# Fitting a minibinder to a MarR family regulator

The surface that the binder covers is mostly helical, with a hydrophobic patch bordered by an aspartate and a lysine, and a stretch bearing arginines. It belongs to a MarR family DNA-binding transcriptional regulator from Eubacteriales. All structures here are computer models, and every effect on binding is a prediction drawn from them, not a measurement.

Target sequence: MNKKYDTRYFGILNRQLQTYINLAFKTIDLDYWECILIVNLYDNEGINQEKLSSLLLIDKSIVTKTINSLVNKGLIIRKVCEDDKRAKNLYLSDKGMGYKEQIFYLLEKWIDYISDGIDKETQEFVLSKLRVMAEKARNADFNKLIEADDDNVK

Starting binder, 88 residues: SEEIERVAQQVQDITDEIAEVKKRIDELEAEIEELEADPDGDEDELKALEEELDRQVDRLMALYFLRGNKIHELEELPYEEAMEEEQQ

A model of the two together, with the target as the first chain:
Amino acid sequence: MNKKYDTRYFGILNRQLQTYINLAFKTIDLDYWECILIVNLYDNEGINQEKLSSLLLIDKSIVTKTINSLVNKGLIIRKVCEDDKRAKNLYLSDKGMGYKEQIFYLLEKWIDYISDGIDKETQEFVLSKLRVMAEKARNADFNKLIEADDDNVK
Amino acid sequence: SEEIERVAQQVQDITDEIAEVKKRIDELEAEIEELEADPDGDEDELKALEEELDRQVDRLMALYFLRGNKIHELEELPYEEAMEEEQQ
């Protein structure tokens, strides 16, 4: 019986979501990384590729490879910025926009599954607190946090 | 326990390999940039570097997945030990 907070649940939720995405999105030929990037682009068209990497906390090299894959699949369009030739802005193609409903349907199916048996008001409360926690984690200063209770032990 | 220490060492070994792969990726990207800026740059060499970069990024993705699985295993070991003690 778990009698106190256990960070294990964050790991379970993340790993199982990744597994679900890789299985569920085979029918539209998207993997986990591709799904994460394209989902975030639906509300961030025109975003710089470097900004997207930092927003998602994903290695720039992984973002580049994944974006190349999505461009090759015809789902997104990469445009070079006029003011900075190394800057690349990202847009959804008509084909990529056409997948939006199916992508969100599959993701909502997962959310509905893990939320079954929880009333809507409680779901919204939990989600709102998770957003707060995620933003704190995004901005973490790990050294400052570790030193806050540091006993100076030699 | 010995099992917890063994799995923790595996997580550390994977973490060290991730750092090595990231370093290699940085080096490859620098070499590619330098070669692309050279008007006399060898196109066969550029292609070979790009293929190696692609392999290293694939390796990085695989290592993240592997480490995530090992971290999960490590987190479950104390829970499994606690459940066994409660049943005795």
């Amino acid at each position: 019986m778990n009698k106190k907070y256990d960070t294990r649940y964050f790991g379970i939720l993340n790993r199982q979501l990744q597994t679900y995405i890789n299985l569920a999105f085979k029918t539209i030929d998207l993997d986990y990384w591709e799904c994460i990037l394209i989902v975030n682009l639906y509300d961030n068209e025109g975003i710089n590729q470097e900004k997207l990497s930092s927003l998602l906390l994903i290695d720039k090299s992984i973002v580049t490879k994944t974006i190349n894959s999505l461009v090759n699949k015809g789902l997104i369009i990469r445009k070079v910025c006029e003011d900075d030739k190394r800057a690349k802005n990202l847009y959804l193609s008509d084909k990529g926009m056409g997948y939006k409903e199916q992508i969100f349907y599959l993701l909502e199916k997962w959310i509905d599954y893990i939320s079954d048996g929880i009333d809507k008001e409680t779901q919204e409360f939990v989600l709102s607190k998770l957003r707060v926690m995620a933003e704190k984690a995004r901005n973490a200063d790990f050294n400052k946090l570790i030193e806050a209770d540091d006993d100076n032990v030699k | 326990s010995e099992e917890i220490e063994r799995v923790a060492q595996q997580v550390q070994d994977i973490t060290d390999e991730i750092a090595e792969v990231k370093k290699r990726i940085d080096e490859l990207e620098a070499e590619i940039e330098e070669l692309e800026a050279d008007p006399d740059g060898d196109e066969d060499e550029l292609k070979a570097l790009e293929e190696e970069l692609d392999r290293q990024v694939d390796r990085l993705m695989a290592l993240y997945f592997l480490r995530g699985n090992k971290i999960h295993e490590l987190e479950e070991l104390p829970y499994e030990e606690a459940m066994e003690e409660e049943q005795q």

The binder's second helix supplies most of the interface. Its V57, L60, M61 and Y64 gather around target I62, while its D54 and D58 pair with target K65. Farther along, it meets target Q18, R15 and R8. Each variant is made from and compared with the current lead, initially this starting design.

## M61Y and M83Y

Q: What happens when two methionines in the second helix become tyrosines?

A: The variant is predicted to bind much more weakly. Binder M61 normally rests against target W33, I62 and K65, while M83 has no lasting contact. A rigid ring may fit poorly at 61, but the mutations come together and the variant cannot be placed reliably on the target.

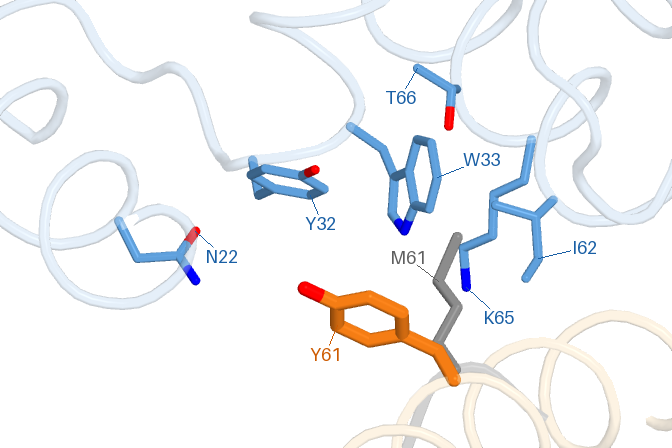
M61Y, with the old side chain gray, the new one orange, and target residues including W33, I62 and K65 blue. Only one of the repeated predictions is pictured each time, with dashes for its possible hydrogen bonds; some don't hold up in repeat predictions, and the text doesn't count them.

## L60F

Q: How does phenylalanine compare with leucine at binder position 60?

A: Predicted binding is far weaker. The leucine fits against target D59 and I62, whereas the variant has no dependable binding arrangement. Both side chains are hydrophobic, so size or shape is the likely problem.

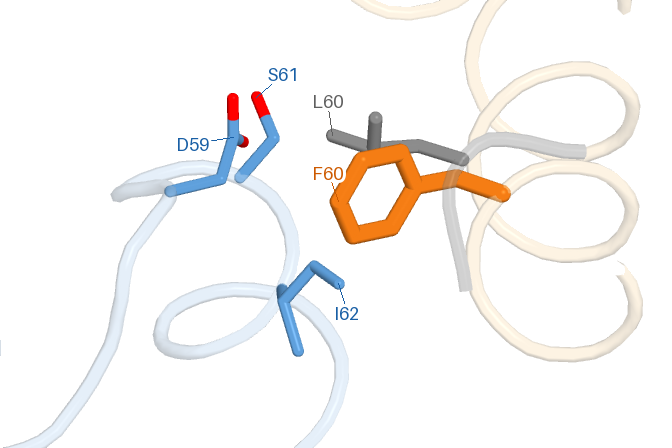
L60F beside target D59, S61 and I62.

## H72N

Q: What if binder H72 becomes the smaller asparagine?

A: Predicted binding is about the same, and histidine stays. Either residue lies against target R15 and hydrogen-bonds to it, which may explain the tolerance, although binder E76 loses its salt bridge to target R8.

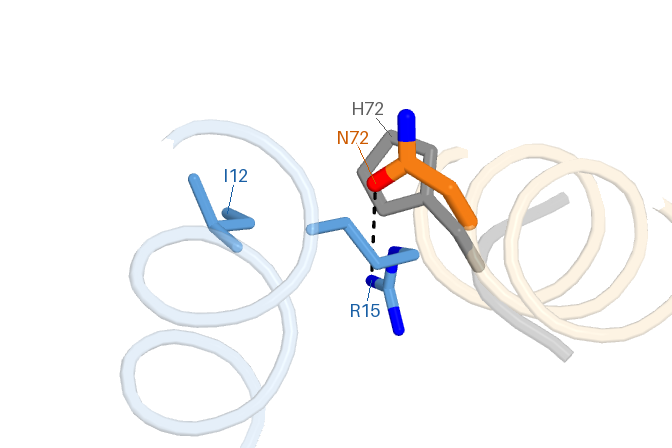
H72N with target I12 and R15.

## Y64N

Q: And what does asparagine do in place of binder Y64?

A: This variant is predicted to bind much more weakly. Tyrosine hydrogen-bonds to target D59 and covers both that residue and target I62. Asparagine, apparently too short, only grazes the isoleucine. A new contact between binder Y79 and target Y5 does not compensate.

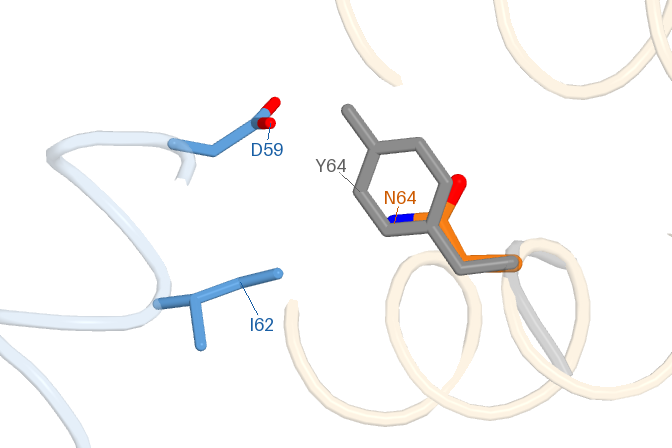
Y64N with target D59 and I62.

## K47E

Q: What follows from reversing the charge of binder K47?

A: Computed binding hardly changes, and the mutation is left behind. Neither side chain at this second-helix position makes lasting contact with the target.

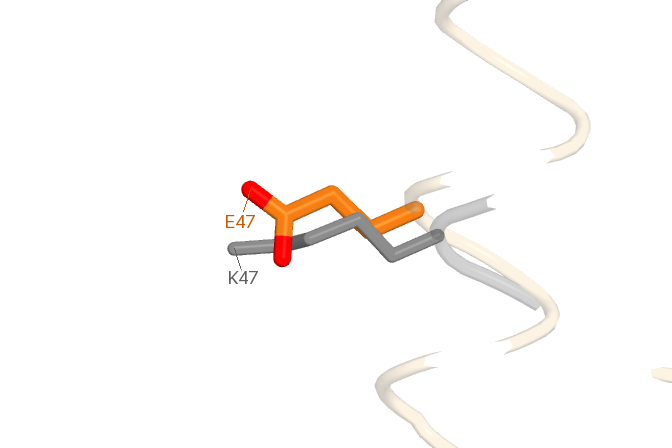
K47E, with no target residue near enough to draw.

## E75Q

Q: Suppose binder E75 becomes glutamine, similar in size but neutral?

A: The variant is predicted to bind more tightly and becomes the current lead. Glutamate only brushes target R8, whereas glutamine settles against it, and binder Y79 and A82 gain contact with target Y5. An acid might seem the natural partner for arginine, but this one forms no salt bridge, so improved packing plausibly matters more.

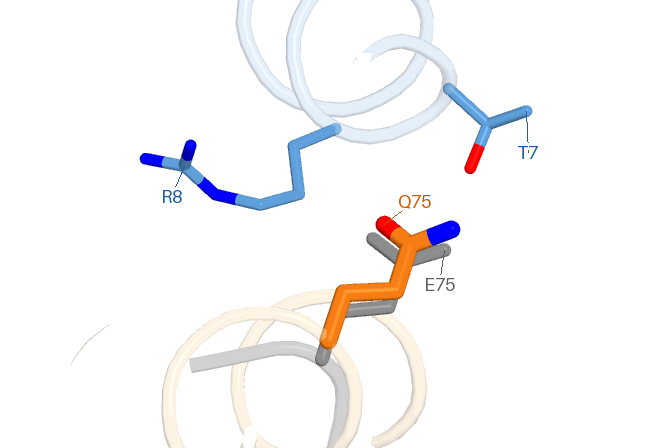
E75Q beside target T7 and R8.

## Y64F and N69Q

Q: What comes of removing the hydroxyl from binder Y64 while lengthening N69 to glutamine?

A: Modelled binding is much weaker. Phenylalanine still meets target I62 but loses the hydrogen bond and packing with target D59. Position 69 skims target R15 either way, and the backbone of binder G68 gains a hydrogen bond to that arginine. The missing hydroxyl is the likeliest cause, consistent with Y64N, though it is not isolated here.

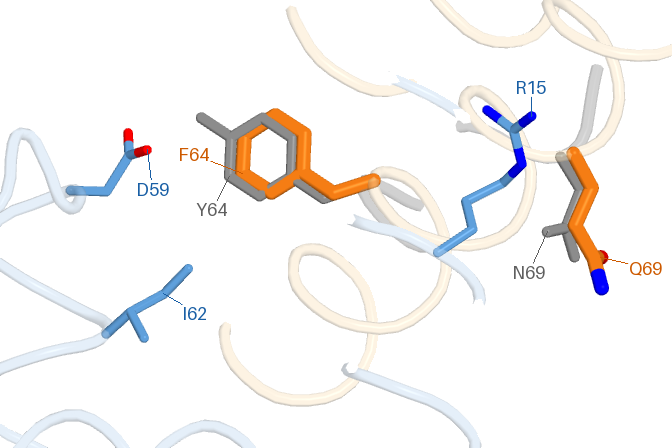
Y64F and N69Q with target R15, D59 and I62.

## D54N, V57T, M61L and N69L

Q: How does the second helix take four mutations that roughly preserve size?

A: The variant is predicted to bind more weakly. Binder N54 offers target K65 a hydrogen bond in place of a salt bridge, L61 loses the methionine's contact with target W33, and L60 slips off target I62. Binder L69 remains marginal at target R15. New hydrogen bonds, from T57 to target S61 and from the P78 backbone to target Y5, apparently cannot offset the losses.

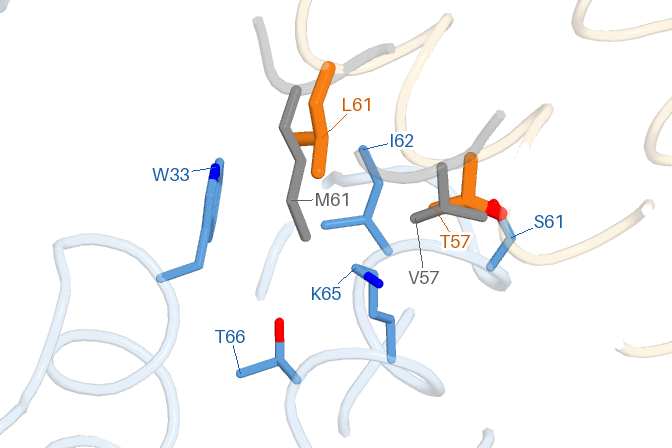
V57T and M61L among target W33, S61, I62 and K65.

## M61K and H72N

Q: What about lysine at binder position 61, together with asparagine at 72?

A: Predicted binding stays about level, so the current lead stands. Lysine's long, flexible chain lies against target W33 and I62 as methionine does, despite the nearby positive charge of target K65. Binder position 72 loses its hydrogen bond to target R15, but F65 and N69 close in on that arginine and D54 on target K65, perhaps balancing the cost.

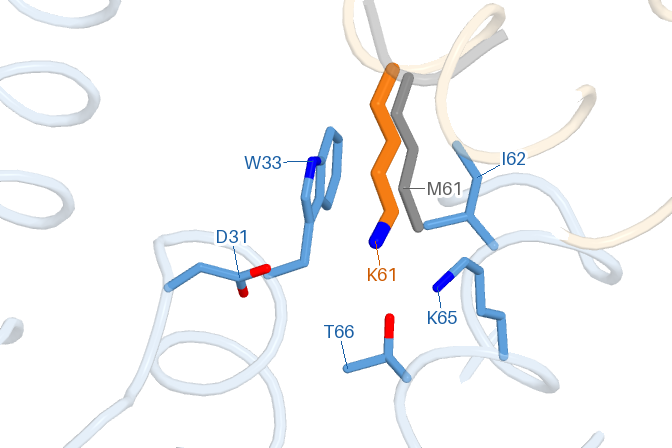
M61K near target W33, I62 and K65.

## E20Q, R67E, H72N and P78Q

Q: How does H72N fare alongside E20Q, R67E and P78Q?

A: The combination is predicted to bind more tightly, and all four mutations enter the current lead. Binder position 72 shifts from target R15 to target G11, nestling against it and hydrogen-bonding to its backbone, which glycine leaves accessible. Binder N69 now leans on target R15. Positions 20 and 67 have no steady partner before or after, and 78 still just grazes target Y5. No single mutation can take the credit.

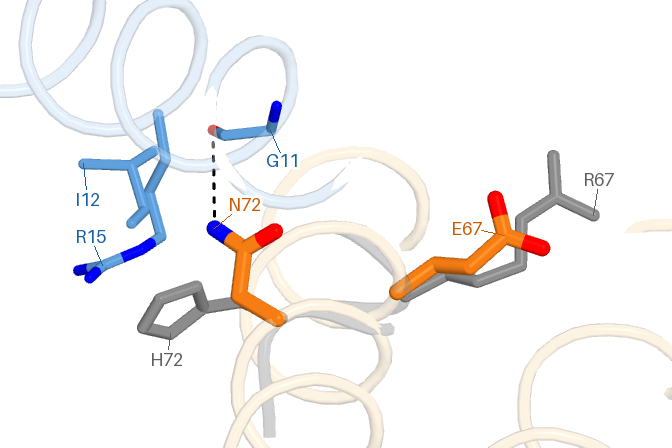
H72N and R67E with target G11, I12 and R15.

## F65T

Q: What happens when the binder's aromatic F65 becomes a small, polar threonine?

A: Expected binding is essentially unchanged, and phenylalanine is retained. A hydrogen bond to target Q18 replaces packing against it, while binder N69 loses its packing on target R15. The exchange seems roughly even.

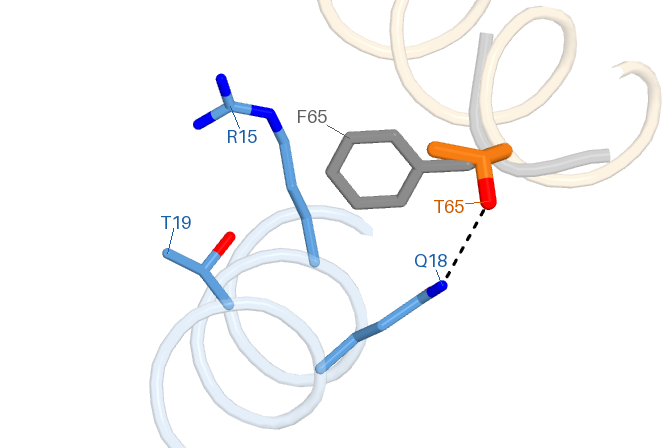
F65T beside target R15, Q18 and T19.

## D54W, L60W, E76Y and E86Y

Q: What do four new aromatic side chains do to the second helix?

A: The variant is predicted to bind far more weakly. No trustworthy arrangement emerges, so only the old contacts offer clues. Binder D54 and E76 can no longer form salt bridges with target K65 and R8, and E86 was only marginally touching target N2. Tryptophan at 60 may crowd target D59 and I62, echoing L60F.

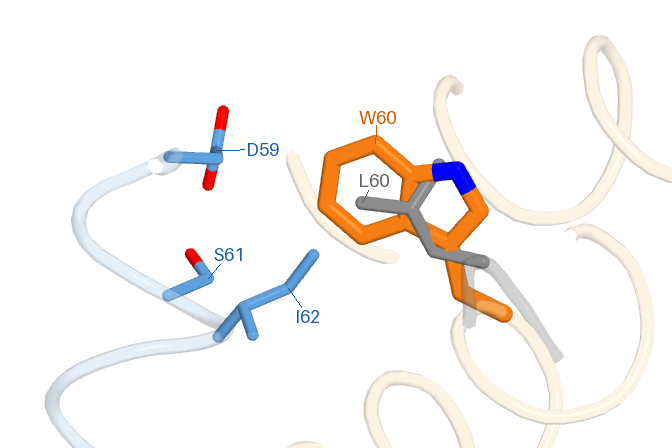
L60W with target D59, S61 and I62.

## K47A

Q: What if binder K47 is trimmed to alanine?

A: The prediction is for similar binding, and lysine stays. As with K47E, the position has no stable partner on the target.

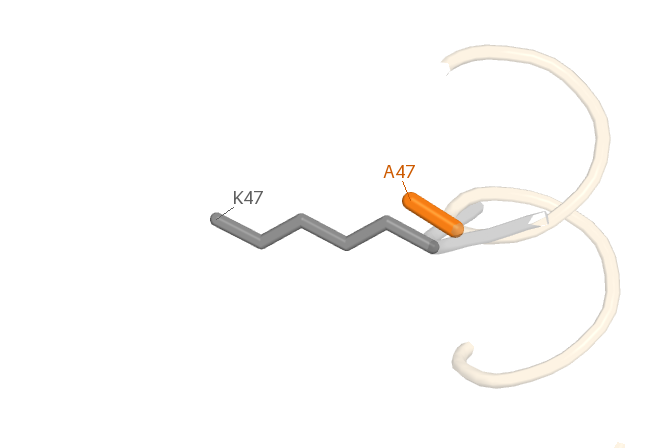
K47A, with no target residue close enough to show.

## E34A and F65T

Q: How does F65T behave when paired with E34A in the first helix?

A: Computed binding is comparable, and neither mutation is kept. Binder position 34 stays out of the interface, and T65 again hydrogen-bonds to target Q18. Binder N69 and N72 lose hydrogen bonds to target R15 and G11, respectively; the contacts do not show why that costs so little.

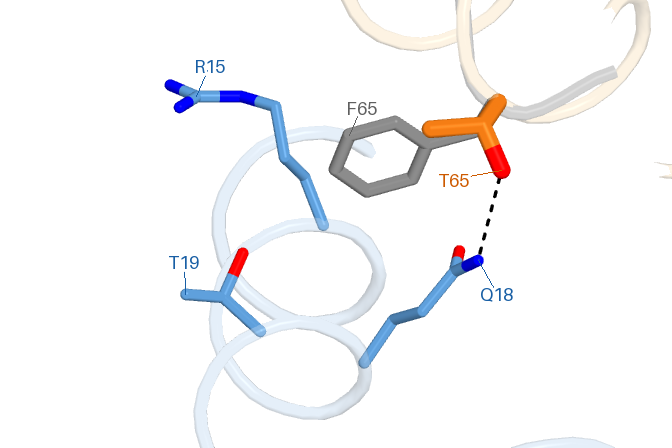
F65T with target R15, Q18 and T19.

## T15E and N69D

Q: What is the effect of adding an acid to each binder helix, at 15 and 69?

A: This variant is predicted to bind more tightly and takes over as the current lead. Binder D69 turns a hydrogen bond with target R15 into a salt bridge. Binder F65 gains a backbone hydrogen bond to the same arginine and packs against it and target Y32. Binder position 15 makes no lasting contact either way, so N69D is the likelier contributor, though it is not tested alone.

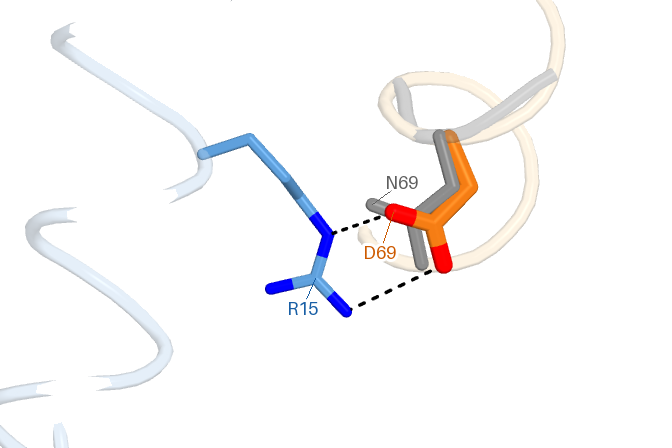
N69D beside target R15.

## M61A and G68I

Q: Suppose binder M61 shrinks to alanine while G68 grows to isoleucine?

A: Much weaker binding is predicted. Methionine spans target W33, I62 and K65, while alanine scarcely reaches target I62. Binder I68 does meet target R15, but F65 loses its backbone hydrogen bond there and its contacts with target Y32 and W33. A gap at 61, crowding at 68, or both could be responsible.

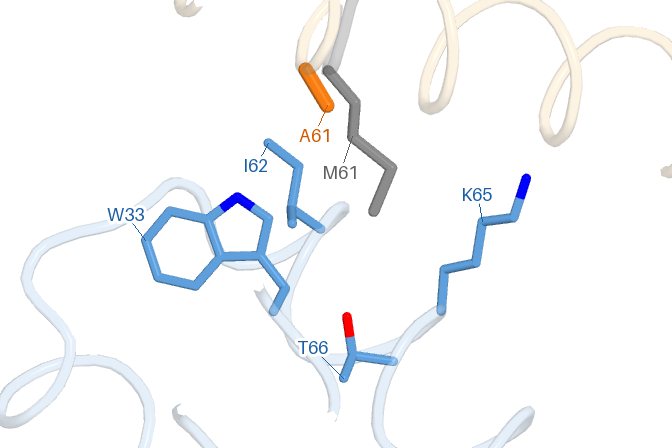
M61A with target W33, I62, K65 and T66.

## D58E and F65Q

Q: What results from a longer acid at binder position 58 and glutamine at 65?

A: The variant is predicted to bind more weakly. Binder E58 keeps the salt bridge to target K65 and adds packing. Binder Q65 merely brushes target Q18, giving up the ring's contacts with target R15, Y32 and W33, along with the backbone hydrogen bond. That loss probably dominates: F65T was tolerated when the ring was less engaged.

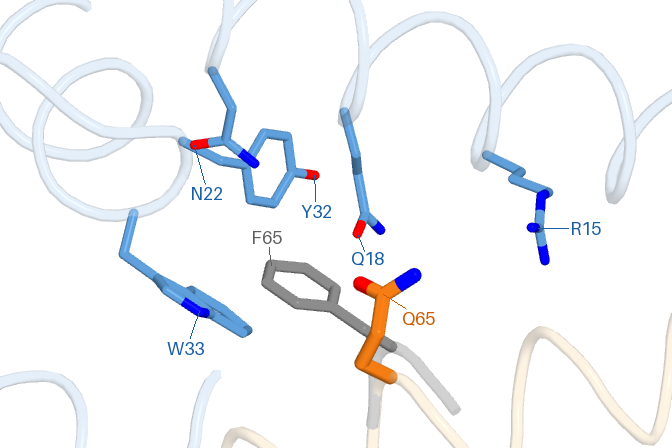
F65Q among target R15, Q18, Y32 and W33.

## The final design: T15E, E20Q, R67E, N69D, H72N, E75Q and P78Q

The best design carries these seven mutations and is predicted to bind much more tightly than the start, with a confidently modelled interface.

Final sequence: SEEIERVAQQVQDIEDEIAQVKKRIDELEAEIEELEADPDGDEDELKALEEELDRQVDRLMALYFLEGDKINELQELQYEEAMEEEQQ

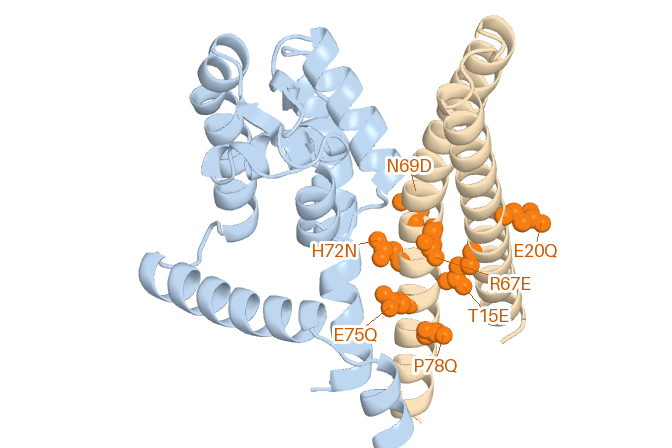
The whole final complex, with the target pale blue, the binder pale orange and the side chains that differ from the start as orange spheres.

## What this target wants from a binder

The predictions favor a snug hydrophobic cluster around target I62: valine at binder position 57, leucine at 60, a long flexible chain at 61, and tyrosine at 64, whose hydroxyl reaches target D59. Phenylalanine at 65 extends this packing to target Y32 and W33.

Around that cluster they favor complementary charges, with binder K22 facing target D59, and acids at 54 and 58 for target K65, at 69 for target R15 and at 76 for target R8. Neutral amides suit position 75, against target R8, and, in the final context, position 72, against target G11.

The predictions argue against aromatic bulk at 60 and against replacing the tyrosine at 64. Less certainly, because other mutations accompany them, they also disfavor a ring or a short side chain at 61, bulk at 68, and glutamine at 65.